A tyrosine on a helix near the end of the target chain stood out at this site, with side chains from both helices of a 66-residue minibinder gathered around it. The target was bacterial 2,3,4,5-tetrahydropyridine-2,6-dicarboxylate N-acetyltransferase. All structures and outcomes here are predictions from a model, and none has been checked by experiment.

Target: MPERAIHGLFKRALQTLARVAPGAKSLRVTLHRWRGVTIGEGAWIGYDVILETSRPHLVRIGARSVISIRAMFVAHFRGAEGITVEDDVFIGPGAIILPNVTIGRGAVVTAGSVVSSSVPPMTVVQGNPARPIAMCGVTLAGDHTLAAFYRSLRPIKKAPRAER

Starting binder: MSIDEEVAKTLDKVIEEGDPPISMEFIDIFLKSLGNEEKMERLLEAAKLYLEGKEDEAIEILEELQ

In silico complex, binder last:
């Protein structure tokens, strides 16, 4: 009985520690893996990231993907199909990823975006709700330079802005 | 060349030289600032200061841009 209570407290401490621990590709990743998140090799997990607090096994993060500071994954609602982030994805600061979403390989979610629908590969999405704004020709994550990524962008014709 | 592209090229040098935590902070702010010329000019200033070894001044600007 006391041993189980200590383990429960320790696991809650691990969850909190994973949000602030150093080692974005090492310790922080390891802590989330211990929580039950599937995380591919070379992934980067930023500070204060929330990877589904109650059902972490619903979250999969592909290889070399970057989850920036304060991003939040909420996966446990609406049928619990979870959230899948494919390889080489960049999730920008403060982005919110809602349940039952697959973010395709090489996609970019810009800062503060709210993703309520799946994102095609090599697509940049922005806004709340997130909408495609460009295609990219090389991945932002991985071995490409930031300049090469920027040059590869091809704007998608924008829909009229609802918020105007 | 657009200010966004100039910043991207300068940040590639920061990424090459910098510690991963600071390099990621620069990348995060770059993506947050796409299309905002005022923020991009400020970010460029921070990147140049960082490359000159003036890390405290660069960090001060990064905190402003968060």
């Amino acid at each position: 009985m006391p041993e189980r209570a200590i383990h429960g407290l320790f696991k809650r401490a691990l969850q909190t520690l994973a949000r602030v621990a150093p080692g974005a590709k090492s310790l922080r990743v390891t802590l989330h893996r211990w929580r039950g998140v599937t995380i591919g090799e070379g992934a980067w997990i930023g500070y204060d990231v929330i990877l589904e607090t109650s059902r972490p096994h619903l979250v999969r993060i592909g290889a070399r993907s970057v989850i920036s500071i304060r991003a939040m994954f909420v996966a446990h609602f609406r049928g619990a199909e979870g959230i899948t982030v494919e390889d080489d994805v960049f999730i920008g600061p403060g982005a919110i990823i809602l349940p039952n979403v697959t973010i395709g390989r090489g996609a970019v979610v810009t800062a503060g975006s709210v993703v309520s629908s799946s994102v095609p590969p090599m697509t940049v999405v922005q806004g709340n709700p997130a909408r495609p704004i460009a295609m990219c020709g090389v991945t932002l994550a991985g071995d490409h330079t930031l300049a090469a990524f920027y040059r590869s962008l091809r704007p998608i014709k924008k829909a009229p802005r609802a918020e105007r | 060349m657009s200010i966004d592209e100039e910043v991207a090229k300068t940040l590639d040098k920061v990424i090459e030289e910098g510690d991963p935590p600071i390099s990621m902070e620069f990348i995060d702010i770059f993506l947050k600032s796409l299309g905002n010329e005022e923020k991009m000019e400020r970010l460029l200033e921070a990147a140049k200061l960082y490359l000159e070894g003036k890390e405290d001044e660069a960090i001060e600007i990064l905190e402003e841009l968060q």

That tyrosine was Y150, which shared its helix with L146, A147 and R151. The binder's second helix also reached across target loops carrying W44, F90 and P93. Each mutant was built on, and compared with, the reference, meaning the best design so far. All mutations were in the binder.

## A8E

A8, in the binder's first helix, rested against the target's L146 and A147. With glutamate there, predicted affinity fell sharply, and the model could not place the binder reliably. A long, charged side chain probably fitted badly against this close, nonpolar surface.

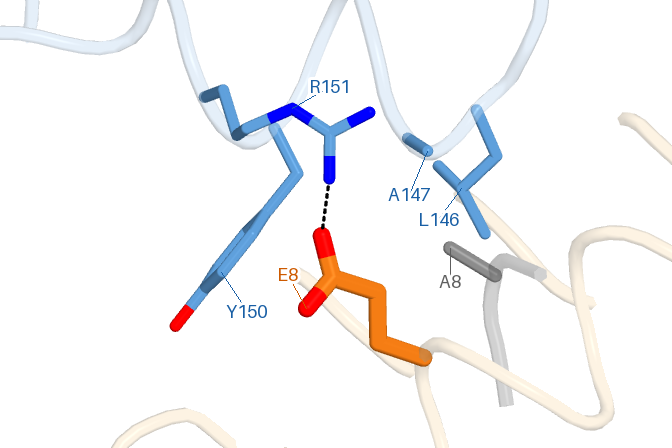
A8E beside the target's L146, A147, Y150 and R151, with the old side chain gray, the new one orange and target residues blue. Each close-up shows one of several predicted models, with close polar atoms joined by dashes; only those that persist from model to model count as bonds in the text.

## E5R

Binder E5 lay against the target's Y150 and R151 and formed a salt bridge with the latter. Arginine made predicted affinity fall and left the binding geometry uncertain. The likely cause was that an attractive pair became two positive charges.

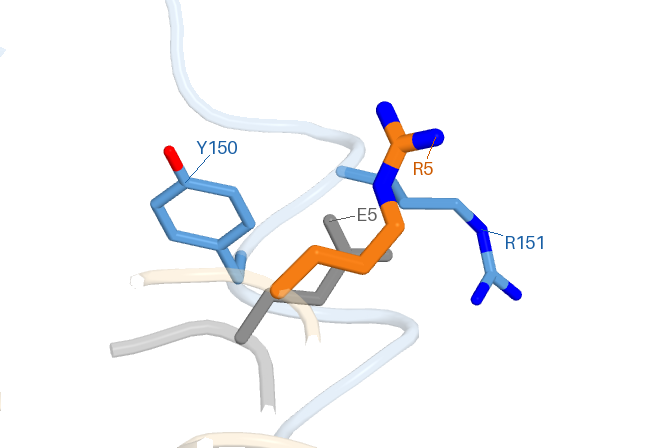
E5R with the target's Y150 and R151.

## D4K

D4, next door in the first helix, touched the target's Y150. Predicted affinity fell for the lysine mutant, which had no dependable docking arrangement. Lysine may have been too long, or its charge unwelcome near the start of a helix, where acidic residues are generally favored.

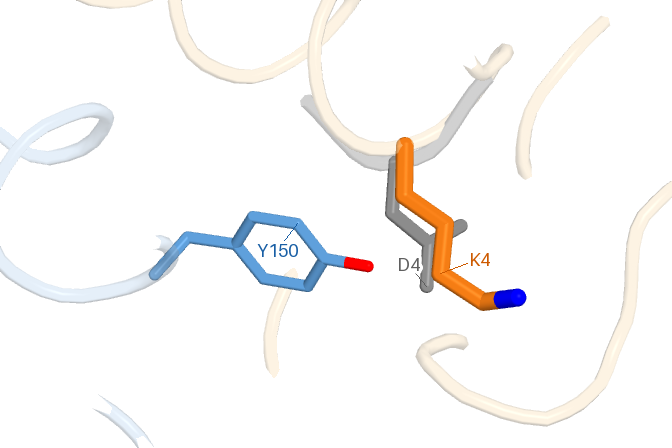
D4K next to the target's Y150.

## S2D

S2, in the binder's opening loop, hydrogen-bonded to the target's Y150. Aspartate brought a rise in predicted affinity, and S2D joined the reference. D2 made no consistent target contact in this prediction, so contacts did not explain the gain. It may have stabilized the start of the first helix.

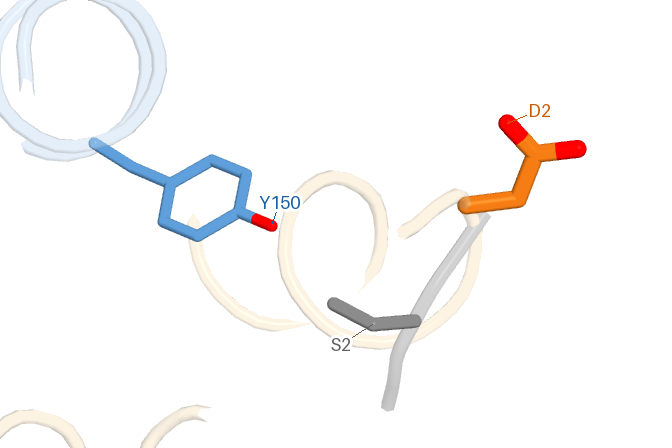
S2D near the target's Y150.

## A8T

Threonine was next to replace the alanine facing the target's L146 and A147. Predicted affinity fell, and no trustworthy complex emerged. Even a small, uncharged, branched side chain seemed to need more room than this spot offered.

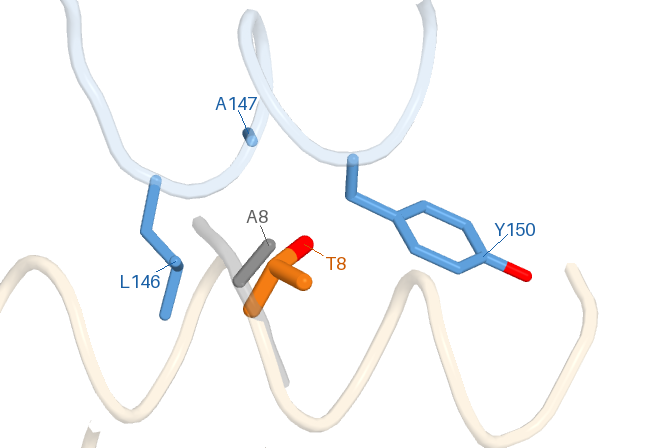
A8T with the target's L146, A147 and Y150.

## F30V

From the binder's second helix, F30 leaned on the target's L146 and Y150. Swapping it for valine caused a steep fall in predicted affinity, with the binder's position unresolved. Valine is hydrophobic too, but presumably could not fill the space the ring left.

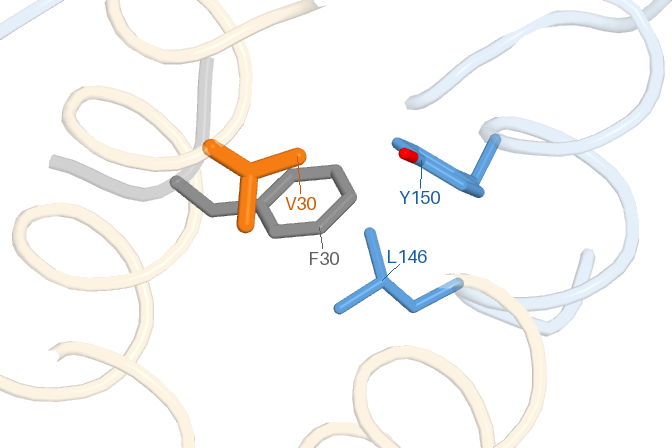
F30V facing the target's L146 and Y150.

## D28T

Binder D28, also in the second helix, sat against the target's P93. Predicted affinity rose with threonine, and the mutation was kept. T28 touched the same proline, so the benefit plausibly came from removing a charge beside a nonpolar ring.

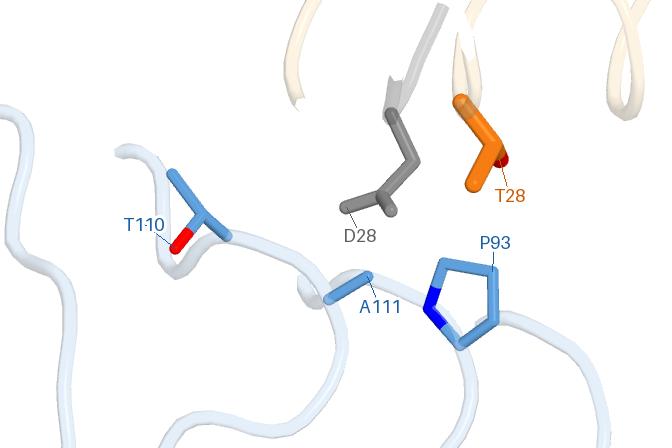
D28T with the target's P93, T110 and A111.

## D2F

In the current reference, D2 both touched and hydrogen-bonded to the target's Y150. Phenylalanine lowered predicted affinity. F2 found no lasting partner, and binder K9 no longer sat close to the target's R151. A ring could supply neither the hydrogen bond nor an acidic start to the helix, which may explain the loss.

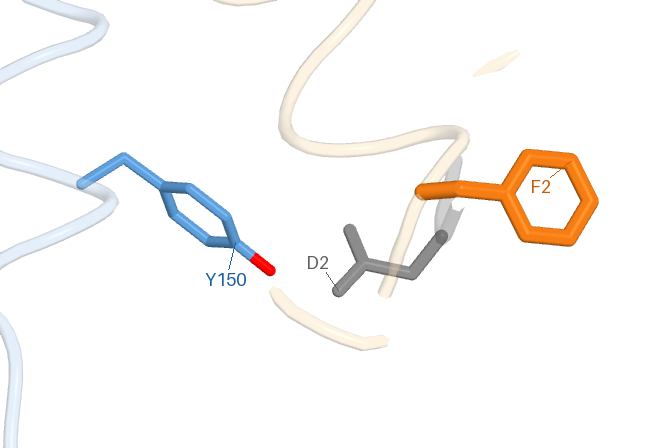
D2F near the target's Y150.

## D2I/F30V

This mutant replaced both D2, with its hydrogen bond to the target's Y150, and F30, which contacted the target's L146 and Y150. Predicted affinity fell a long way, and the model settled on no clear placement. F30V had caused a large fall on its own, so the effect of D2I could not be separated out.

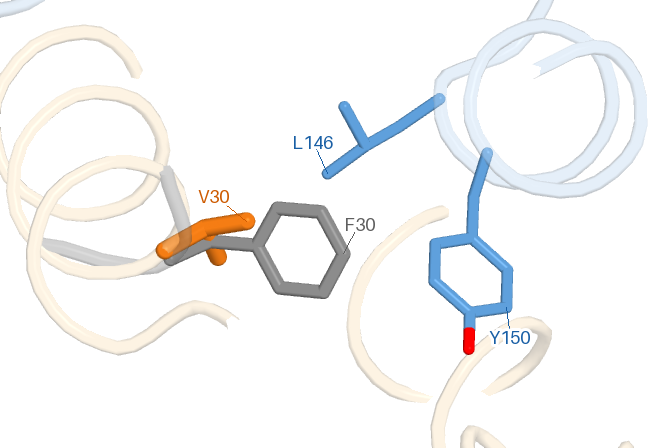
F30V, with the mutant laid onto the earlier design's pose, beside the target's L146 and Y150.

## D4W

Tryptophan took the place of the aspartate at position 4, a neighbor of the target's Y150. The result was a large fall in predicted affinity and an uncertain complex. Together with D4K, this suggested that the position needed a short side chain, a negative charge or both.

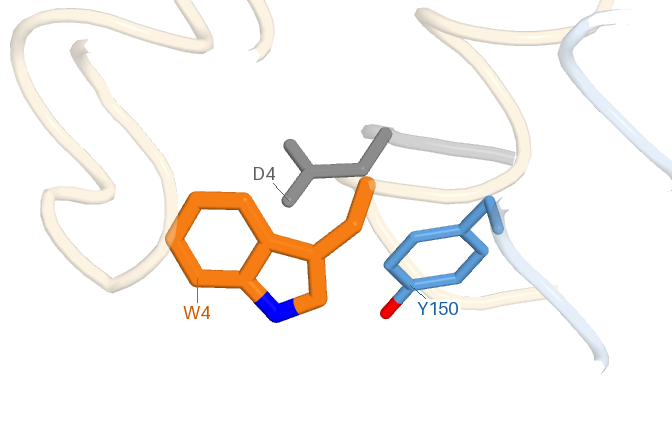
D4W next to the target's Y150.

## T28S

Serine trimmed a methyl group from binder T28, which touched the target's P93. Predicted affinity held about level, and threonine stayed. S28 kept the proline contact, so the methyl apparently mattered little.

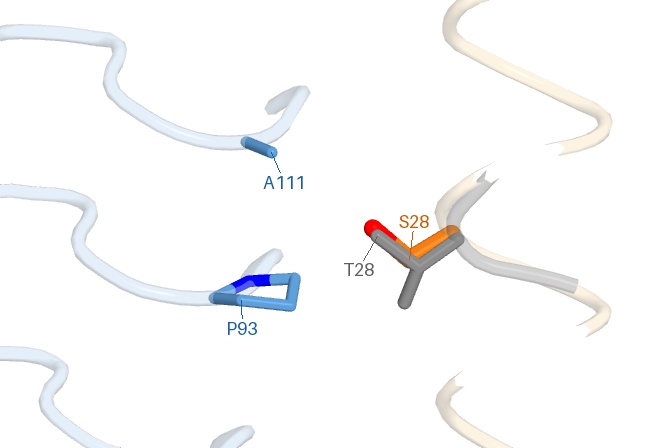
T28S with the target's P93 and A111.

## P21E

P21, early in the binder's second helix, had no regular contact with the target. With glutamate, predicted affinity rose, and this mutant became the reference. E21 formed a salt bridge with the target's R28 and lay against its W44 and Y47. The gain probably came from putting an idle position to work, with a carboxylate for the arginine and a carbon chain for the rings.

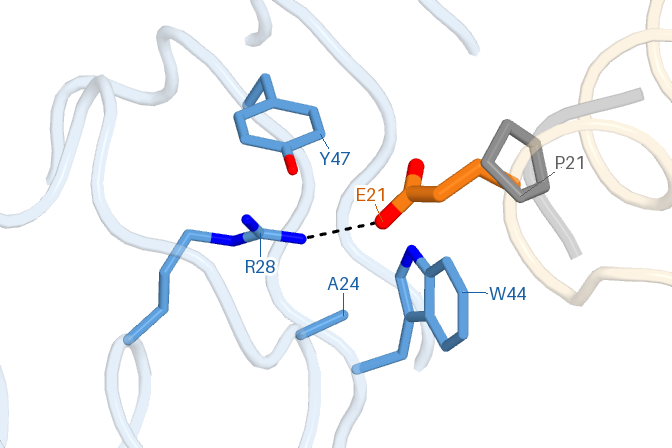
P21E among the target's A24, R28, W44 and Y47.

## T28Q

Glutamine offered a longer reach than binder T28, whose only partner was the target's P93. Predicted affinity was essentially unchanged, so the reference stood. Q28 retained that contact, touched the target's F90 and hydrogen-bonded to its S68. The cost of ordering a flexible side chain may have offset these additions.

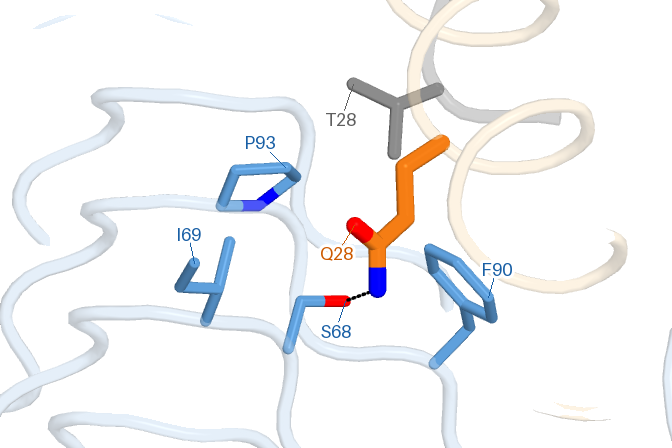
T28Q with the target's S68, I69, F90 and P93.

## A8I

Isoleucine put a larger hydrophobic group where A8 met the target's L146 and A147. Predicted affinity fell heavily, and the binder could not be positioned with any certainty. Charged, polar and nonpolar replacements had now all lost ground, pointing to size as the constraint.

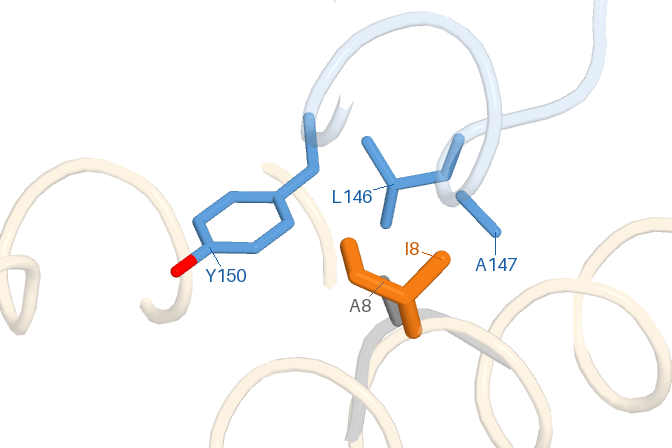
A8I, with the mutant laid onto the earlier design's pose, beside the target's L146, A147 and Y150.

## K32Q

Binder K32 had touched the target's A111 in the starting design but had no persistent partner in this reference. Glutamine left predicted affinity about where it was and was not adopted. Q32 did reach the target's A111, a contact that seemed to count for little.

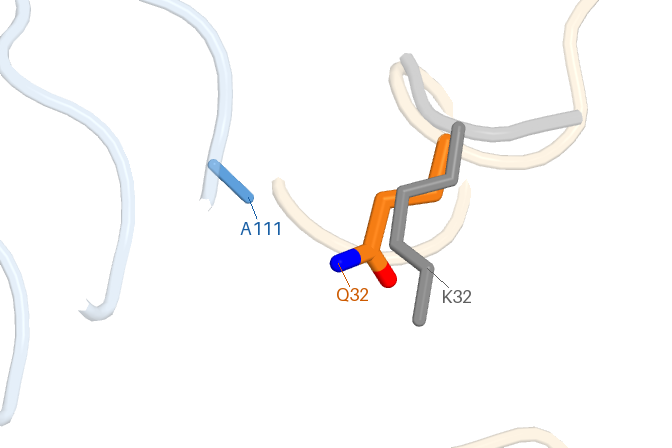
K32Q near the target's A111.

## K9M/T28Q

Binder K9 held a positive charge close to the target's R151, while T28 touched the target's P93. Changing both made predicted affinity rise, and both mutations were carried forward. M9 only grazed the target's A147 and R151. Q28 hydrogen-bonded to the target's S68 and nestled against that serine, F90 and P93. Since T28Q alone had been neutral, relief of charge repulsion by K9M was the likelier source of the gain, although K9M was never tried alone.

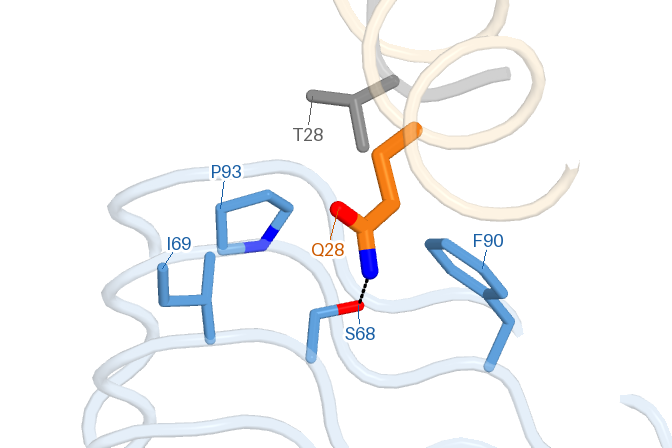
T28Q in the double mutant, with the target's S68, I69, F90 and P93.

## L34S

L34, in the loop after the binder's second helix, pressed against the target's Y150. Serine produced a marked fall in predicted affinity. S34 scarcely reached the tyrosine, and binder Q28 lost its contact with the target's F90. Losing the leucine's hydrophobic bulk probably loosened the fit beyond the mutated position.

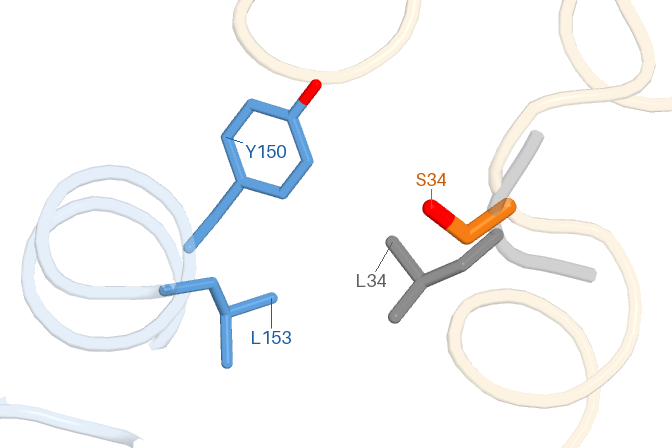
L34S with the target's Y150 and L153.

## What the target wants

The best design was the K9M/T28Q mutant, which differed from the start by S2D/K9M/P21E/D28Q. Its predicted affinity was far higher, and its interface was modelled with confidence.

Final binder: MDIDEEVAMTLDKVIEEGDPEISMEFIQIFLKSLGNEEKMERLLEAAKLYLEGKEDEAIEILEELQ

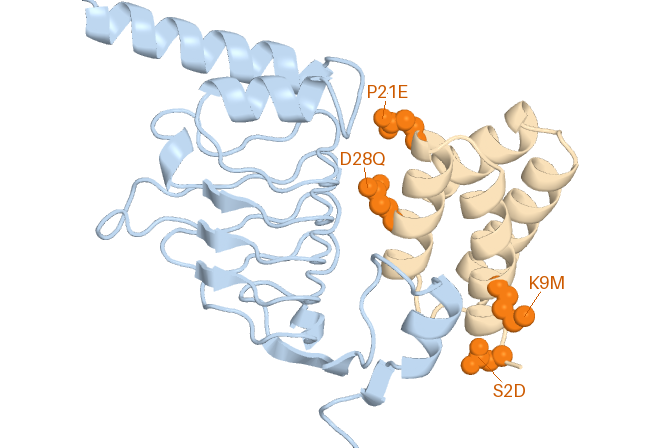
The final complex, with the target pale blue, the binder pale orange and side chains that differ from the start as orange spheres.

The predictions favored a close fit around the target's L146 and Y150: large hydrophobic side chains at binder positions 30 and 34, and tiny alanine at 8. They also favored acidic binder residues, with D2 and D4 beside the target's Y150, E5 paired with its R151 and E21 with its R28. Binder position 28 did well with neutral, polar threonine, serine or glutamine, while 32 accepted lysine or glutamine.

Binder L11 and D12 also met the target's L146, and P20, M24, I27 and L31 covered the patch around its W44 and F90. These were never mutated, so their importance remained untested.

The predictions argued against enlarging binder position 8, shrinking 30 or 34, placing bulky side chains at 2 or 4, putting aspartate against the target's P93, or bringing positive charge near its R151.